Substitutions in an antibody Fv against a cupin domain protein

The target is a cupin domain-containing protein from Gemmatimonadota, possibly a single domain of it. The site combines strands and loops, with acidic, polar and hydrophobic side chains close together.

Target sequence: MKVMDVSAAAAAAVSANPTRPATAVVHDTPAVRLVVFRIEPGQQVAPHTNPGTVLLTVLSGRGTISGDGETHEVGEGSLVAYSRGELHAMRAGAEPFCLLATIIHPA

Starting Fv: VH: EVQLVQSGAEVKKPGASVKVSCKASGFIIADHRIHWVRQRPGQGLEWIGWIKASYGKSMFDPKFQGKARITVDASISTAYLELSRLRSDDTAVYYCSRLLLRYWGQGTLVTVSS VL: AVVMTQTPLSLPVTLGQPASISCKSSQSLVPKFGYYMLNWFQQRPGQSPKRLIYLASRRDSGVPDRFSGSGSGTDFTLKISRVEAEDLGVYYCWQSQQDPITFGQGTKLEIK

Computed backbone of the complex, before any changes:
């Protein structure tokens, strides 16, 4: 069994580019990939798709999450479940917005 | 795998109603917007509307309000388009679709003639 | 409602040559997250539409890189860098920015 502190991983995550959200892969297997995001105010994860099933769990903060022409404001404890291939995007509100992305790969 | 399978072709007289079905597999139909679009012979596409049954919400192009009704029976994973007061210019192929028109059913030809 | 206008409505091309299709909206499309909700699809005869481009410039999965989309505001373009025989069909733009979703009239791509 593997025990992970995903909130600590999000806080420690680094950006490849200072203007983009910080990310870290915390678990990566043939079946599932787990990625943490820290999105600062003024940053976003641009609209994109994934061939797998994506679950977004809000770890801290508040922000905006979009998919399939819908936009929702969400906060700590929220979970968003996307269909395969659904468009998704995320944007921070006034404070750091931390997410766990659970990506279930296609069979 | 995501699939949308529609009911077979229909022939109707003017003034009648028609109900076209769209059976979904590979996702929970009520949790997604299911769109209906039509294509009249030799013409482009017309968006009719969408339903998201889990939220109890739907939206229609104004020209189809009062003419079109969209419903979902989640127990059999099926969306329906019902058109009333059919006219000859309602002759078209009717499509169901999801994910902002990424996935499409095979289409259902509805012919309205006297 | 936002009216989408395509030009040309018929586009005869020679295989291996480029093709370009214009799509204009009656209203400026407002970007979402910095991206336009402007889309393109291909429809072959007797088939359902197939999405090619979303967010004005993103290729859908499995779409060849010879297809590209661009544009902003009211003016959008689909380009095919080298037309192949399998590209025959009708191409539509549509906006998903606001309801009602509206489509261009279509552009029929024909091989000379």
């Amino acid at each position: 069994m593997k025990v992970m502190d995903v909130s600590a991983a999000a806080a420690a995550a680094v950006s490849a580019n200072p203007t983009r959200p910080a990310t870290a892969v915390v678990h990566d297997t043939p079946a599932v990939r787990l990625v943490v995001f820290r999105i600062e105010p003024g940053q976003q994860v641009a609209p994109h798709t994934n061939p797998g099933t994506v679950l977004l769990t809000v770890l801290s903060g508040r922000g905006t999450i979009s998919g399939d022409g819908e936009t929702h404001e969400v906060g700590e404890g929220s979970l968003v479940a996307y269909s395969r291939g659904e468009l998704h995007a995320m944007r921070a509100g006034a404070e750091p917005f931390c997410l766990l992305a659970t990506i279930i790969h296609p069979a | 795998e995501v699939q949308l399978v529609q009911s077979g072709a229909e022939v109707k007289k003017p003034g009648a109603s028609v109900k076209v079905s769209c059976k979904a597999s590979g996702f929970i139909i009520a949790d997604h917007r299911i769109h209906w679009v039509r294509q009249r012979p030799g013409q482009g596409l017309e968006w009719i509307g969408w339903i998201k049954a889990s939220y109890g919400k739907s939206m229609f192009d104004p020209k189809f309000q009062g003419k079109a009704r969209i419903t979902v029976d989640a127990s059999i994973s099926t969306a329906y388009l019902e058109l009333s007061r059919l006219r000859s210019d309602d002759t078209a192929v009717y499509y169901c679709s999801r994910l902002l028109l990424r996935y499409w059913g095979q289409g259902t030809l509805v012919t309205v003639s006297s | 409602a936002v009216v989408m206008t395509q030009t040309p409505l018929s586009l005869p091309v020679t295989l291996g040559q480029p093709a370009s299709i214009s799509c204009k909206s009656s209203q400026s499309l407002v970007p979402k997250f910095g991206y336009y909700m402007l889309n393109w699809f291909q429809q072959r005869p007797g088939q359902s539409p197939k999405r090619l481009i979303y967010l004005a410039s993103r290729r859908d999965s499995g779409v060849p890189d010879r297809f590209s989309g661009s544009g902003s505001g009211t003016d959008f373009t689909l380009k095919i860098s080298r037309v192949e025989a399998e590209d025959l069909g009708v191409y539509y733009c549509w906006q998903s920015q606001q309801d009602p979703i509206t489509f261009g009239q279509g552009t029929k791509l024909e091989i000379k």

Binder residues carry H: for the heavy chain or L: for the light chain, and target residues have no prefix. Numbering is sequential along each chain and follows no antibody scheme. All structures and changes in binding are computed, and none has been checked by experiment.

In the starting model, L:Phe33 of CDR-L1 lies against Gln44, Pro47, Ser66, Ala89 and Arg91, while other light-chain residues cover Ala46, Thr49 and Leu87. The heavy chain takes the more polar side. H:Lys52 forms a salt bridge with Glu70, H:His32 and H:Arg98 hydrogen-bond to Ser83, and CDR-H3 leucines meet Asp68, Gly69 and Glu86.

Mutant 1 has glycine in place of H:Arg33, asparagine in place of H:Leu100 and arginine in place of L:Tyr35. It is predicted to bind far more weakly than the start, which remains the current lead. The original arginine grazes Asp68 through Glu70, the leucine rests on Asp68 and Gly69, and the tyrosine covers Ala46 and Pro47. The mutant cannot be placed reliably on the target, so its contacts are unknown.

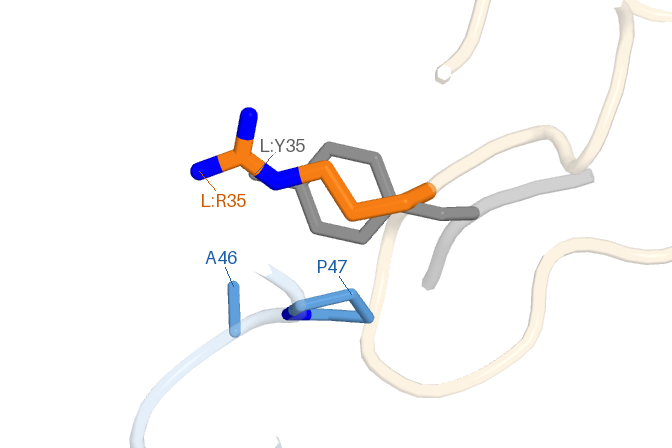
Arginine in place of L:Tyr35 near Ala46 and Pro47, with the old side chain gray, the new one orange and target residues blue. Throughout, dashed lines are the polar contacts of just the one model drawn; the text counts only contacts that most of the models share.

Mutant 2 has glutamine in place of H:Leu99, tyrosine in place of L:Met37 and aspartate in place of L:Gln98. It is predicted to improve binding and becomes the current lead. In CDR-H3, H:Gln99 trades packing on Glu86 for a hydrogen bond to the Arg84 backbone, a natural role for an amide. L:Tyr37 keeps the contact with Leu87, position L:98 has no lasting contact before or after, and L:Leu55 leaves Pro47. All three substitutions carry forward, their separate contributions unknown.

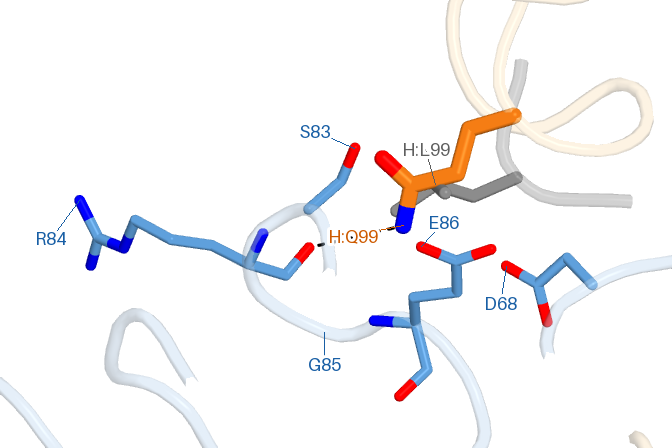
Glutamine in place of H:Leu99, with Asp68 and Ser83 through Glu86.

Mutant 3 puts valine in place of H:Arg33, asparagine in place of H:Tyr55 and alanine in place of L:Phe33. It is predicted to impair binding severely and is dropped. In the current lead, H:Arg33 pairs with Glu70 and bonds to the Gly69 backbone, H:Tyr55 rests on His72, and L:Phe33 spreads across the strands. No dependable complex emerges, plausibly because a charge pair and much aromatic surface disappear together.

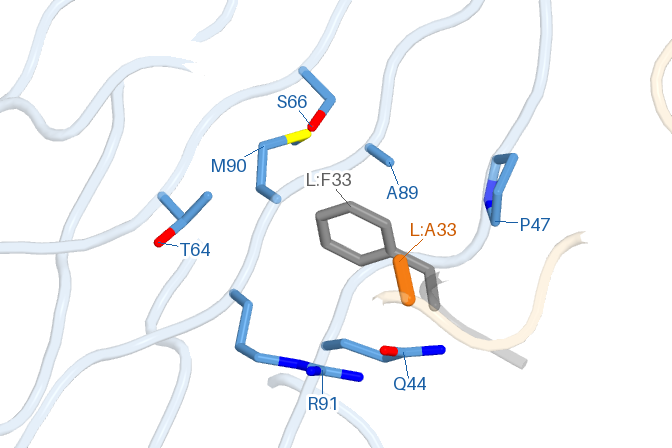
Alanine in place of L:Phe33, overlaid on the earlier design's pose, with target residues including Gln44, Pro47, Ala89 and Arg91.

Mutant 4 has aspartate in place of H:Ile28 in CDR-H1. It is predicted to be highly damaging and is not kept. The isoleucine makes no persistent target contact, yet the mutant has no trustworthy binding orientation. The contacts do not explain this, though an effect on loop shape is possible.

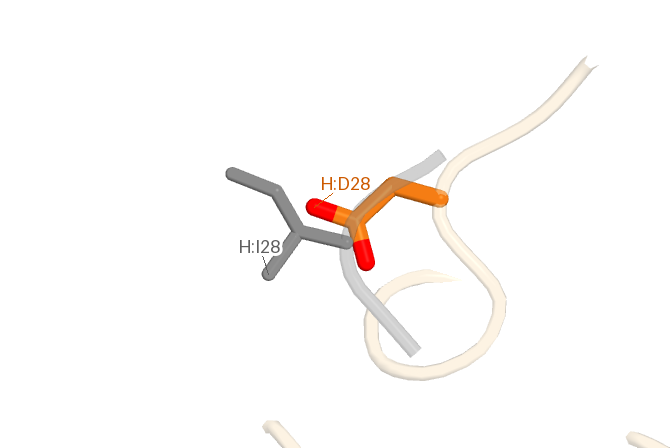
Aspartate in place of H:Ile28, with no target residue close enough to draw.

Mutant 5 combines arginine in place of H:Leu100, leucine in place of L:Phe33 and tryptophan in place of L:Tyr35. It is predicted to bind much more weakly, so the current lead stands. The original residues cover Asp68 and Gly69, the strand surface around Ala89, and Ala46 and Pro47, respectively. The new complex is too uncertain to read, but reshaping all these packing side chains may spoil the fit.

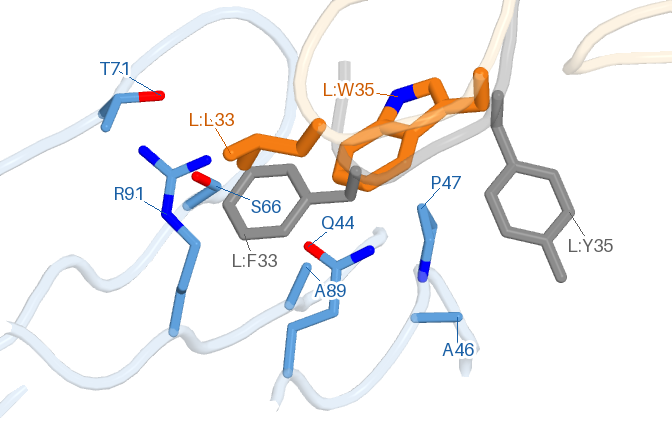
Leucine in place of L:Phe33 and tryptophan in place of L:Tyr35, with target residues including Ala46, Pro47 and Ala89.

Mutant 6 has leucine in place of H:Tyr55, lysine in place of L:Arg58 and arginine in place of L:Pro100. It is predicted to bind more tightly and becomes the current lead, with all three retained. H:Leu55 only brushes His72, L:Lys58 loses the arginine's hydrogen bond to the Pro47 backbone, and position L:100 stays without a stable contact. L:Leu55 regains Pro47, while H:Lys52 loses its packing on Glu70 and H:Arg102 its bond to the Gly85 backbone. These changes, mostly losses, do not account for the gain.

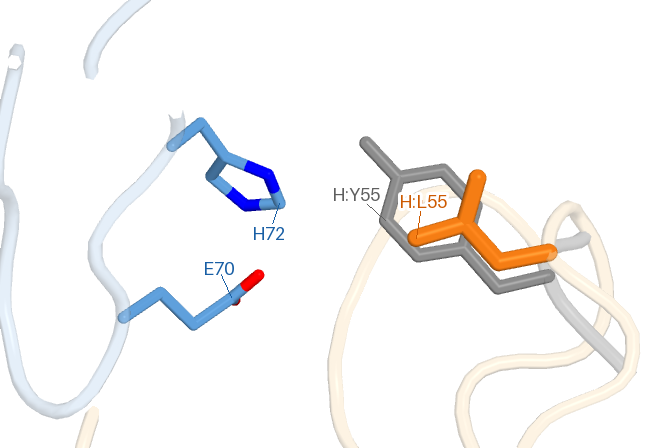
Leucine in place of H:Tyr55, with Glu70 and His72.

Mutant 7 puts valine in place of H:Gln99. It is predicted to impair binding and is set aside. Valine gives up the bond to Arg84 and sits against Asp68. Nearby, H:Arg98 switches from Ser83 to a salt bridge with Asp68, and H:His32 picks up Ser83. H:Lys52 regains packing on Glu70, while L:Phe33 loses it on Gln44. A short, branched side chain may fit poorly here and shift its neighbours.

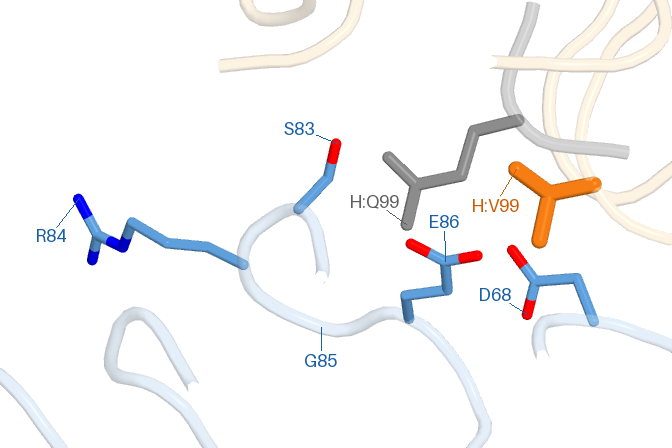
Valine in place of H:Gln99, with Asp68 and Ser83 through Glu86.

Mutant 8 has phenylalanine in place of L:Tyr35. It is predicted to be tolerated without gain, leaving the current lead unchanged. Either ring covers Ala46 and Pro47, which suggests that the hydroxyl contributes little.

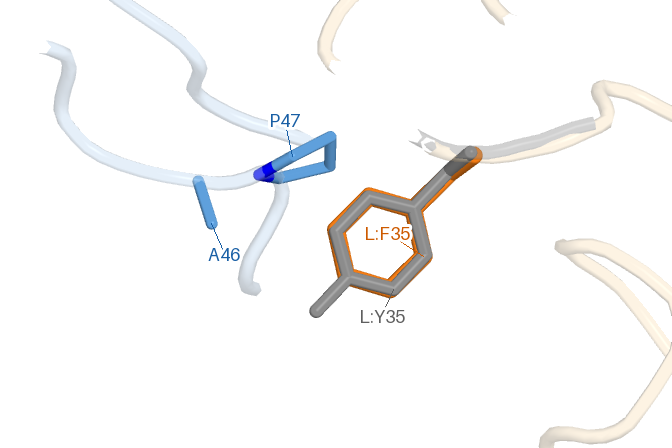
Phenylalanine in place of L:Tyr35, with Ala46 and Pro47.

Mutant 9 has histidine in place of H:Arg33, aspartate in place of L:Gly34 and tryptophan in place of the framework residue L:Tyr54. It is predicted to bind more weakly and is dropped. L:Asp34 gains a hydrogen bond to Gln44, and L:Trp54 reaches His48 and Thr49 as well as Leu87. H:His33 still touches Glu70, but histidine is usually neutral and the salt bridge is gone. That loss may outweigh the additions, although it is not tested alone.

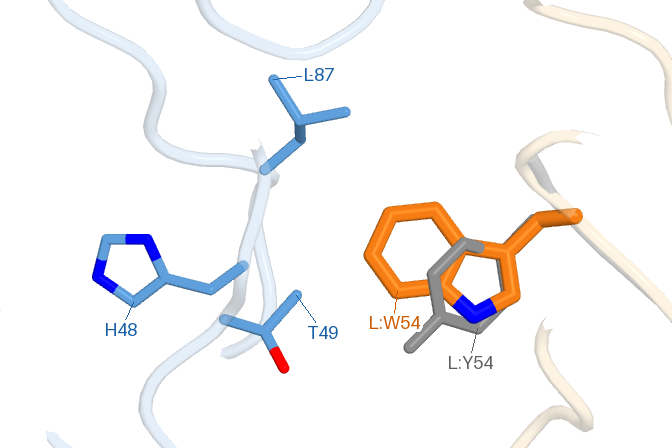
Tryptophan in place of L:Tyr54, with His48, Thr49 and Leu87.

Mutant 10 carries glutamate in place of H:Arg33, asparagine in place of L:Tyr54 and threonine in place of L:Asp99. It is predicted to be strongly damaging, and the current lead holds. H:Glu33 sets a negative charge beside Glu70, and the smaller L:Asn54 scarcely reaches Leu87. Position L:99 grazes Gly69 either way. Repulsion and lost hydrophobic cover are likely causes, despite renewed contacts from H:Lys52 to Glu70 and H:Arg102 to Gly85.

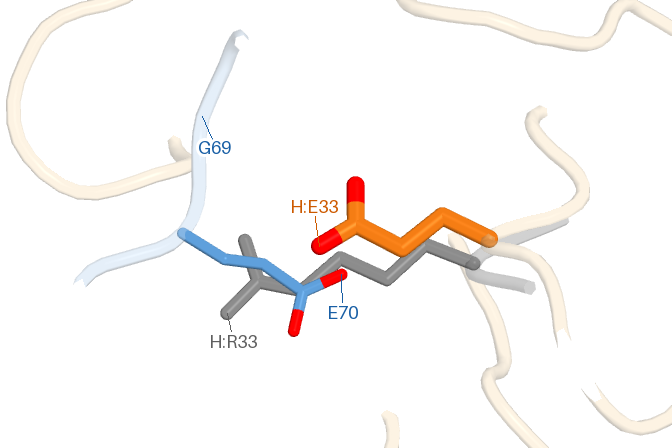
Glutamate in place of H:Arg33, with Gly69 and Glu70.

Mutant 11 has glutamate in place of L:Tyr37, tryptophan in place of L:Tyr54 and glutamate in place of L:Asp98. Predicted binding is about the same, and none is adopted. Positions L:37 and L:98 have marginal contacts at most, before and after. L:Trp54 adds Thr49 and Asp68 to Leu87, H:Gln99 gains a bond to Asp68, and L:Leu55 slips off Pro47. The tryptophan is acceptable in this company, so it seems a less likely cause of the decline in mutant 9.

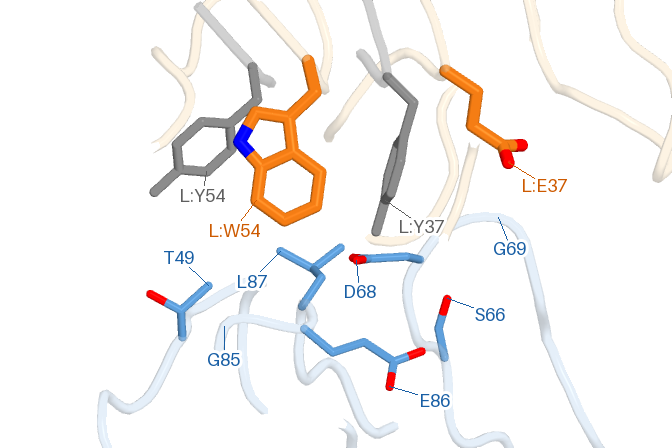
Tryptophan in place of L:Tyr54 and glutamate in place of L:Tyr37, with target residues including Thr49, Asp68, Gly69 and Leu87.

Mutant 12 puts leucine in place of H:Gln99, glutamate in place of L:Tyr35 and glutamine in place of L:Tyr37. The set is predicted to be tolerated but does not displace the current lead. H:Leu99 exchanges the Arg84 bond for packing on Ser83 and Glu86, L:Glu35 keeps Pro47 but not Ala46, and L:Gln37 skims Gly69. H:Arg102 gains a salt bridge to Asp68 and a bond to the Gly85 backbone, which may offset the losses.

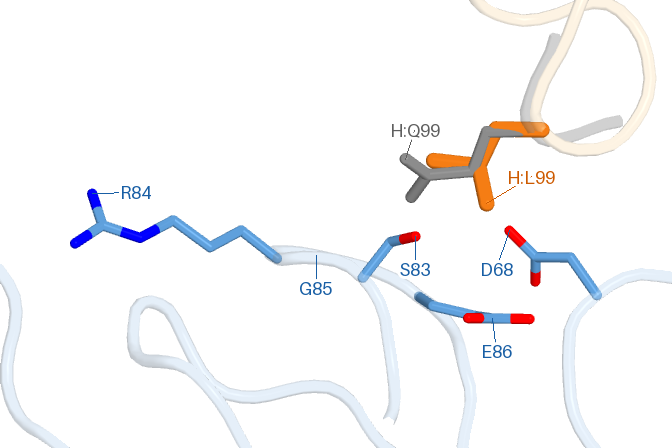
Leucine in place of H:Gln99, with Asp68 and Ser83 through Glu86.

Mutant 13 has leucine in place of L:Asp98 in CDR-L3. It is predicted to impair binding, so the aspartate stays. Only a faint contact with Gly69 disappears, while H:Gln99 and H:Arg102 gain hydrogen bonds to Asp68 and Gly85. The contacts leave the result unexplained. Since glutamine and glutamate both appear here in designs that keep their interface, the loop may prefer a polar residue.

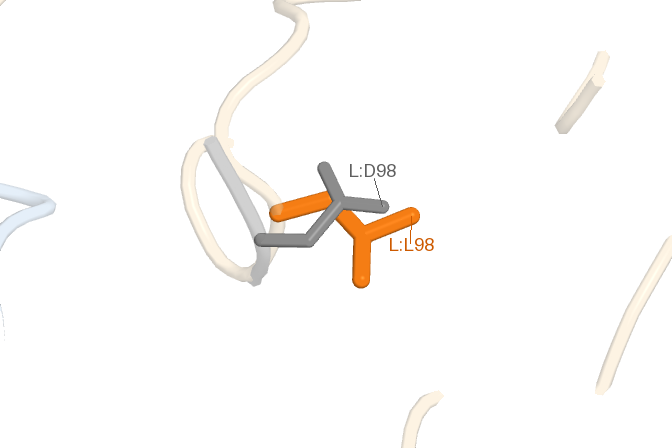
Leucine in place of L:Asp98, with no target residue close enough to draw.

Mutant 14 combines threonine in place of H:Leu55, arginine in place of H:Gln99 and serine in place of H:Arg102. It is predicted to bind far more weakly and is discarded. H:Arg99 forms a salt bridge with Asp68 and lies against Glu86, but the Arg84 bond is lost, as is the bond from H:Arg98 to Ser83. The other substitutions remove slight contacts with His72 and Gly85. A new charge pair apparently cannot make up for the combined disruption.

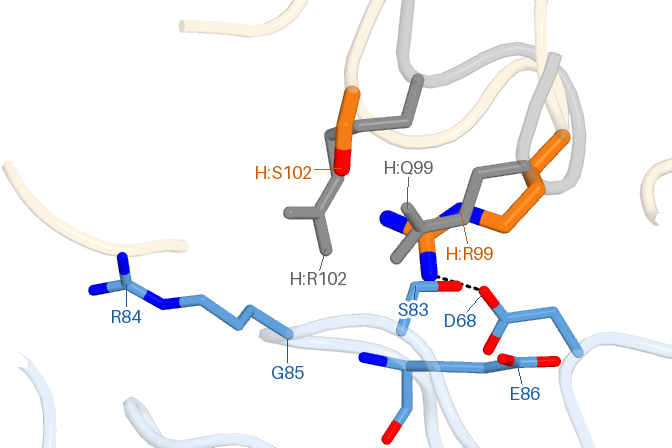
Arginine in place of H:Gln99 and serine in place of H:Arg102, with Asp68 and Ser83 through Glu86.

Mutant 15 has methionine in place of H:Gln99. It is predicted to leave binding about level, and glutamine is retained. Methionine lies along Ser83, Gly85 and Glu86 without bonding to Arg84. Packing by a flexible side chain of similar length thus seems able to replace that hydrogen bond, where the shorter valine falls short.

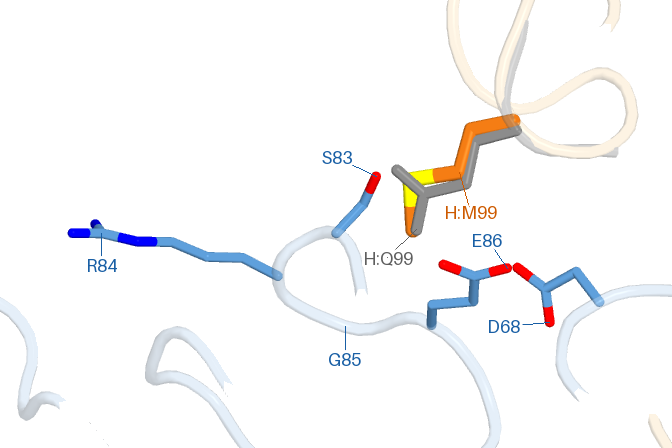
Methionine in place of H:Gln99, with Asp68 and Ser83 through Glu86.

Mutant 16 puts serine in place of H:Gly56 in CDR-H2. It is predicted to be neutral and is not carried forward. Consistent with that, neither residue holds a contact with the target.

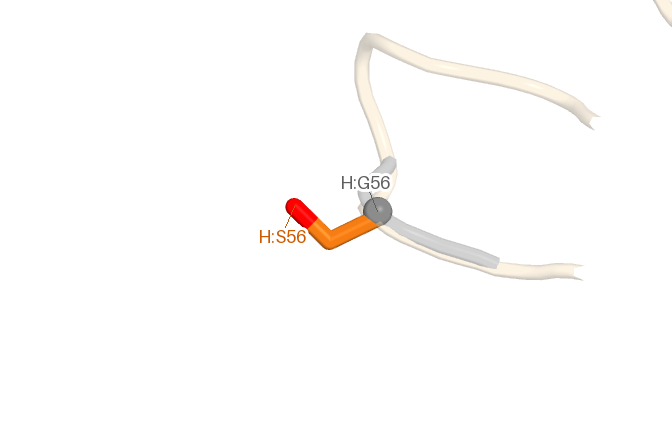
Serine in place of H:Gly56, with no target residue close enough to draw.

Mutant 17 has alanine in place of L:Tyr35. It is predicted to be advantageous and becomes the current lead. The methyl group keeps Pro47 and releases Ala46. L:Phe33 gives up its packing and backbone hydrogen bond at Gln44 and gains Thr64 and Thr71, while L:Lys32 bonds to the Gly69 backbone. Removing the ring may let CDR-L1 settle more favorably on the strands, a shift not seen with the larger phenylalanine or glutamate.

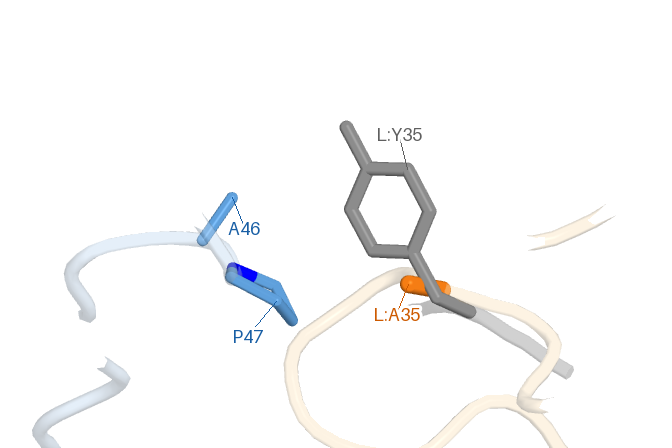
Alanine in place of L:Tyr35, with Ala46 and Pro47.

Mutant 18 carries leucine in place of H:Arg33, glutamate in place of H:Arg102 and leucine in place of L:Phe33. It is predicted to impair binding greatly and is not kept. The replaced residues supply a salt bridge to Glu70, the bond to Gly85 and the broad aromatic contact. No credible bound arrangement is found. Losing positive charge near acidic loops and losing the flat ring could both contribute.

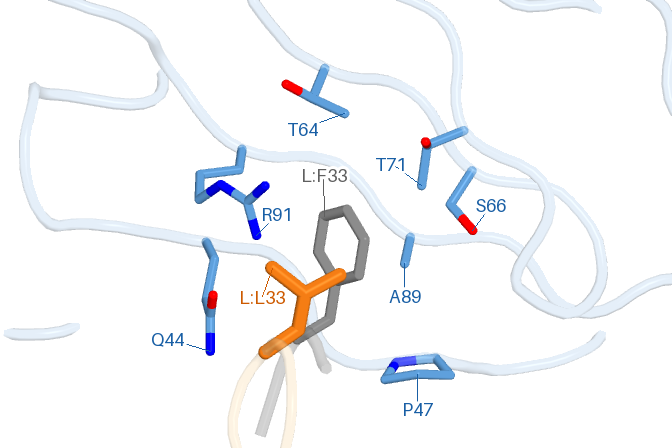
Leucine in place of L:Phe33, overlaid on the earlier design's pose, with target residues including Pro47, Thr64, Thr71 and Ala89.

The best design overall is mutant 17, which has a confidently modelled interface and is predicted to bind far more tightly than the start. It carries H:Gln99, L:Tyr37 and L:Asp98 from mutant 2, H:Leu55, L:Lys58 and L:Arg100 from mutant 6, and its own L:Ala35.

Final Fv: VH: EVQLVQSGAEVKKPGASVKVSCKASGFIIADHRIHWVRQRPGQGLEWIGWIKASLGKSMFDPKFQGKARITVDASISTAYLELSRLRSDDTAVYYCSRQLLRYWGQGTLVTVSS VL: AVVMTQTPLSLPVTLGQPASISCKSSQSLVPKFGAYYLNWFQQRPGQSPKRLIYLASKRDSGVPDRFSGSGSGTDFTLKISRVEAEDLGVYYCWQSQDDRITFGQGTKLEIK

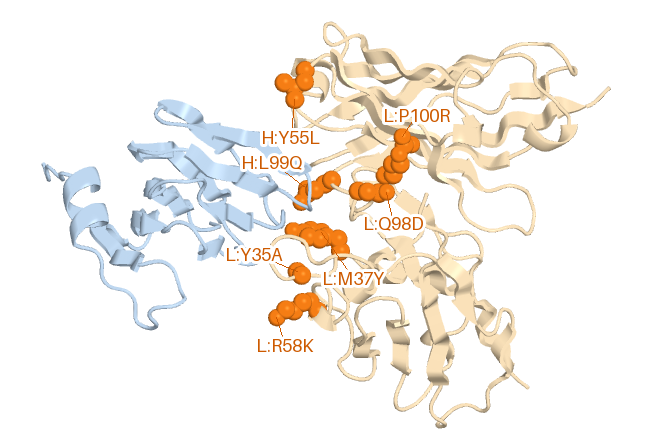
The whole final complex, with the target pale blue, the binder pale orange and side chains that differ from the start as orange spheres.

On the light chain, the predictions favor phenylalanine at L:33, spread over Pro47, Thr64, Ser66, Thr71 and Ala89 through Arg91, with a small alanine at L:35. An aromatic residue at L:54 and leucine at L:55 cover Leu87. L:Tyr37 spans Pro47, Asp68 and Gly69 in the final model, and L:Lys32 bonds to Gly69.

On the heavy chain, they favor positive charges at H:33 and H:52 facing Glu70, leucine at H:100 against Asp68, and hydrogen bonds from H:Arg98, H:Gln99 and H:Arg102 to Ser83 through Gly85. Methionine serves about equally at H:99. Every mutant replacing H:Arg33 or L:Phe33 is predicted to bind more weakly, though neither is ever changed alone.

The predictions argue against valine at H:99, leucine at L:98 and aspartate at H:28, each tested singly, and less directly against a negative charge beside Glu70. Positions H:28 and L:98 hardly meet the target, so a lack of contact does not make a residue safe to change.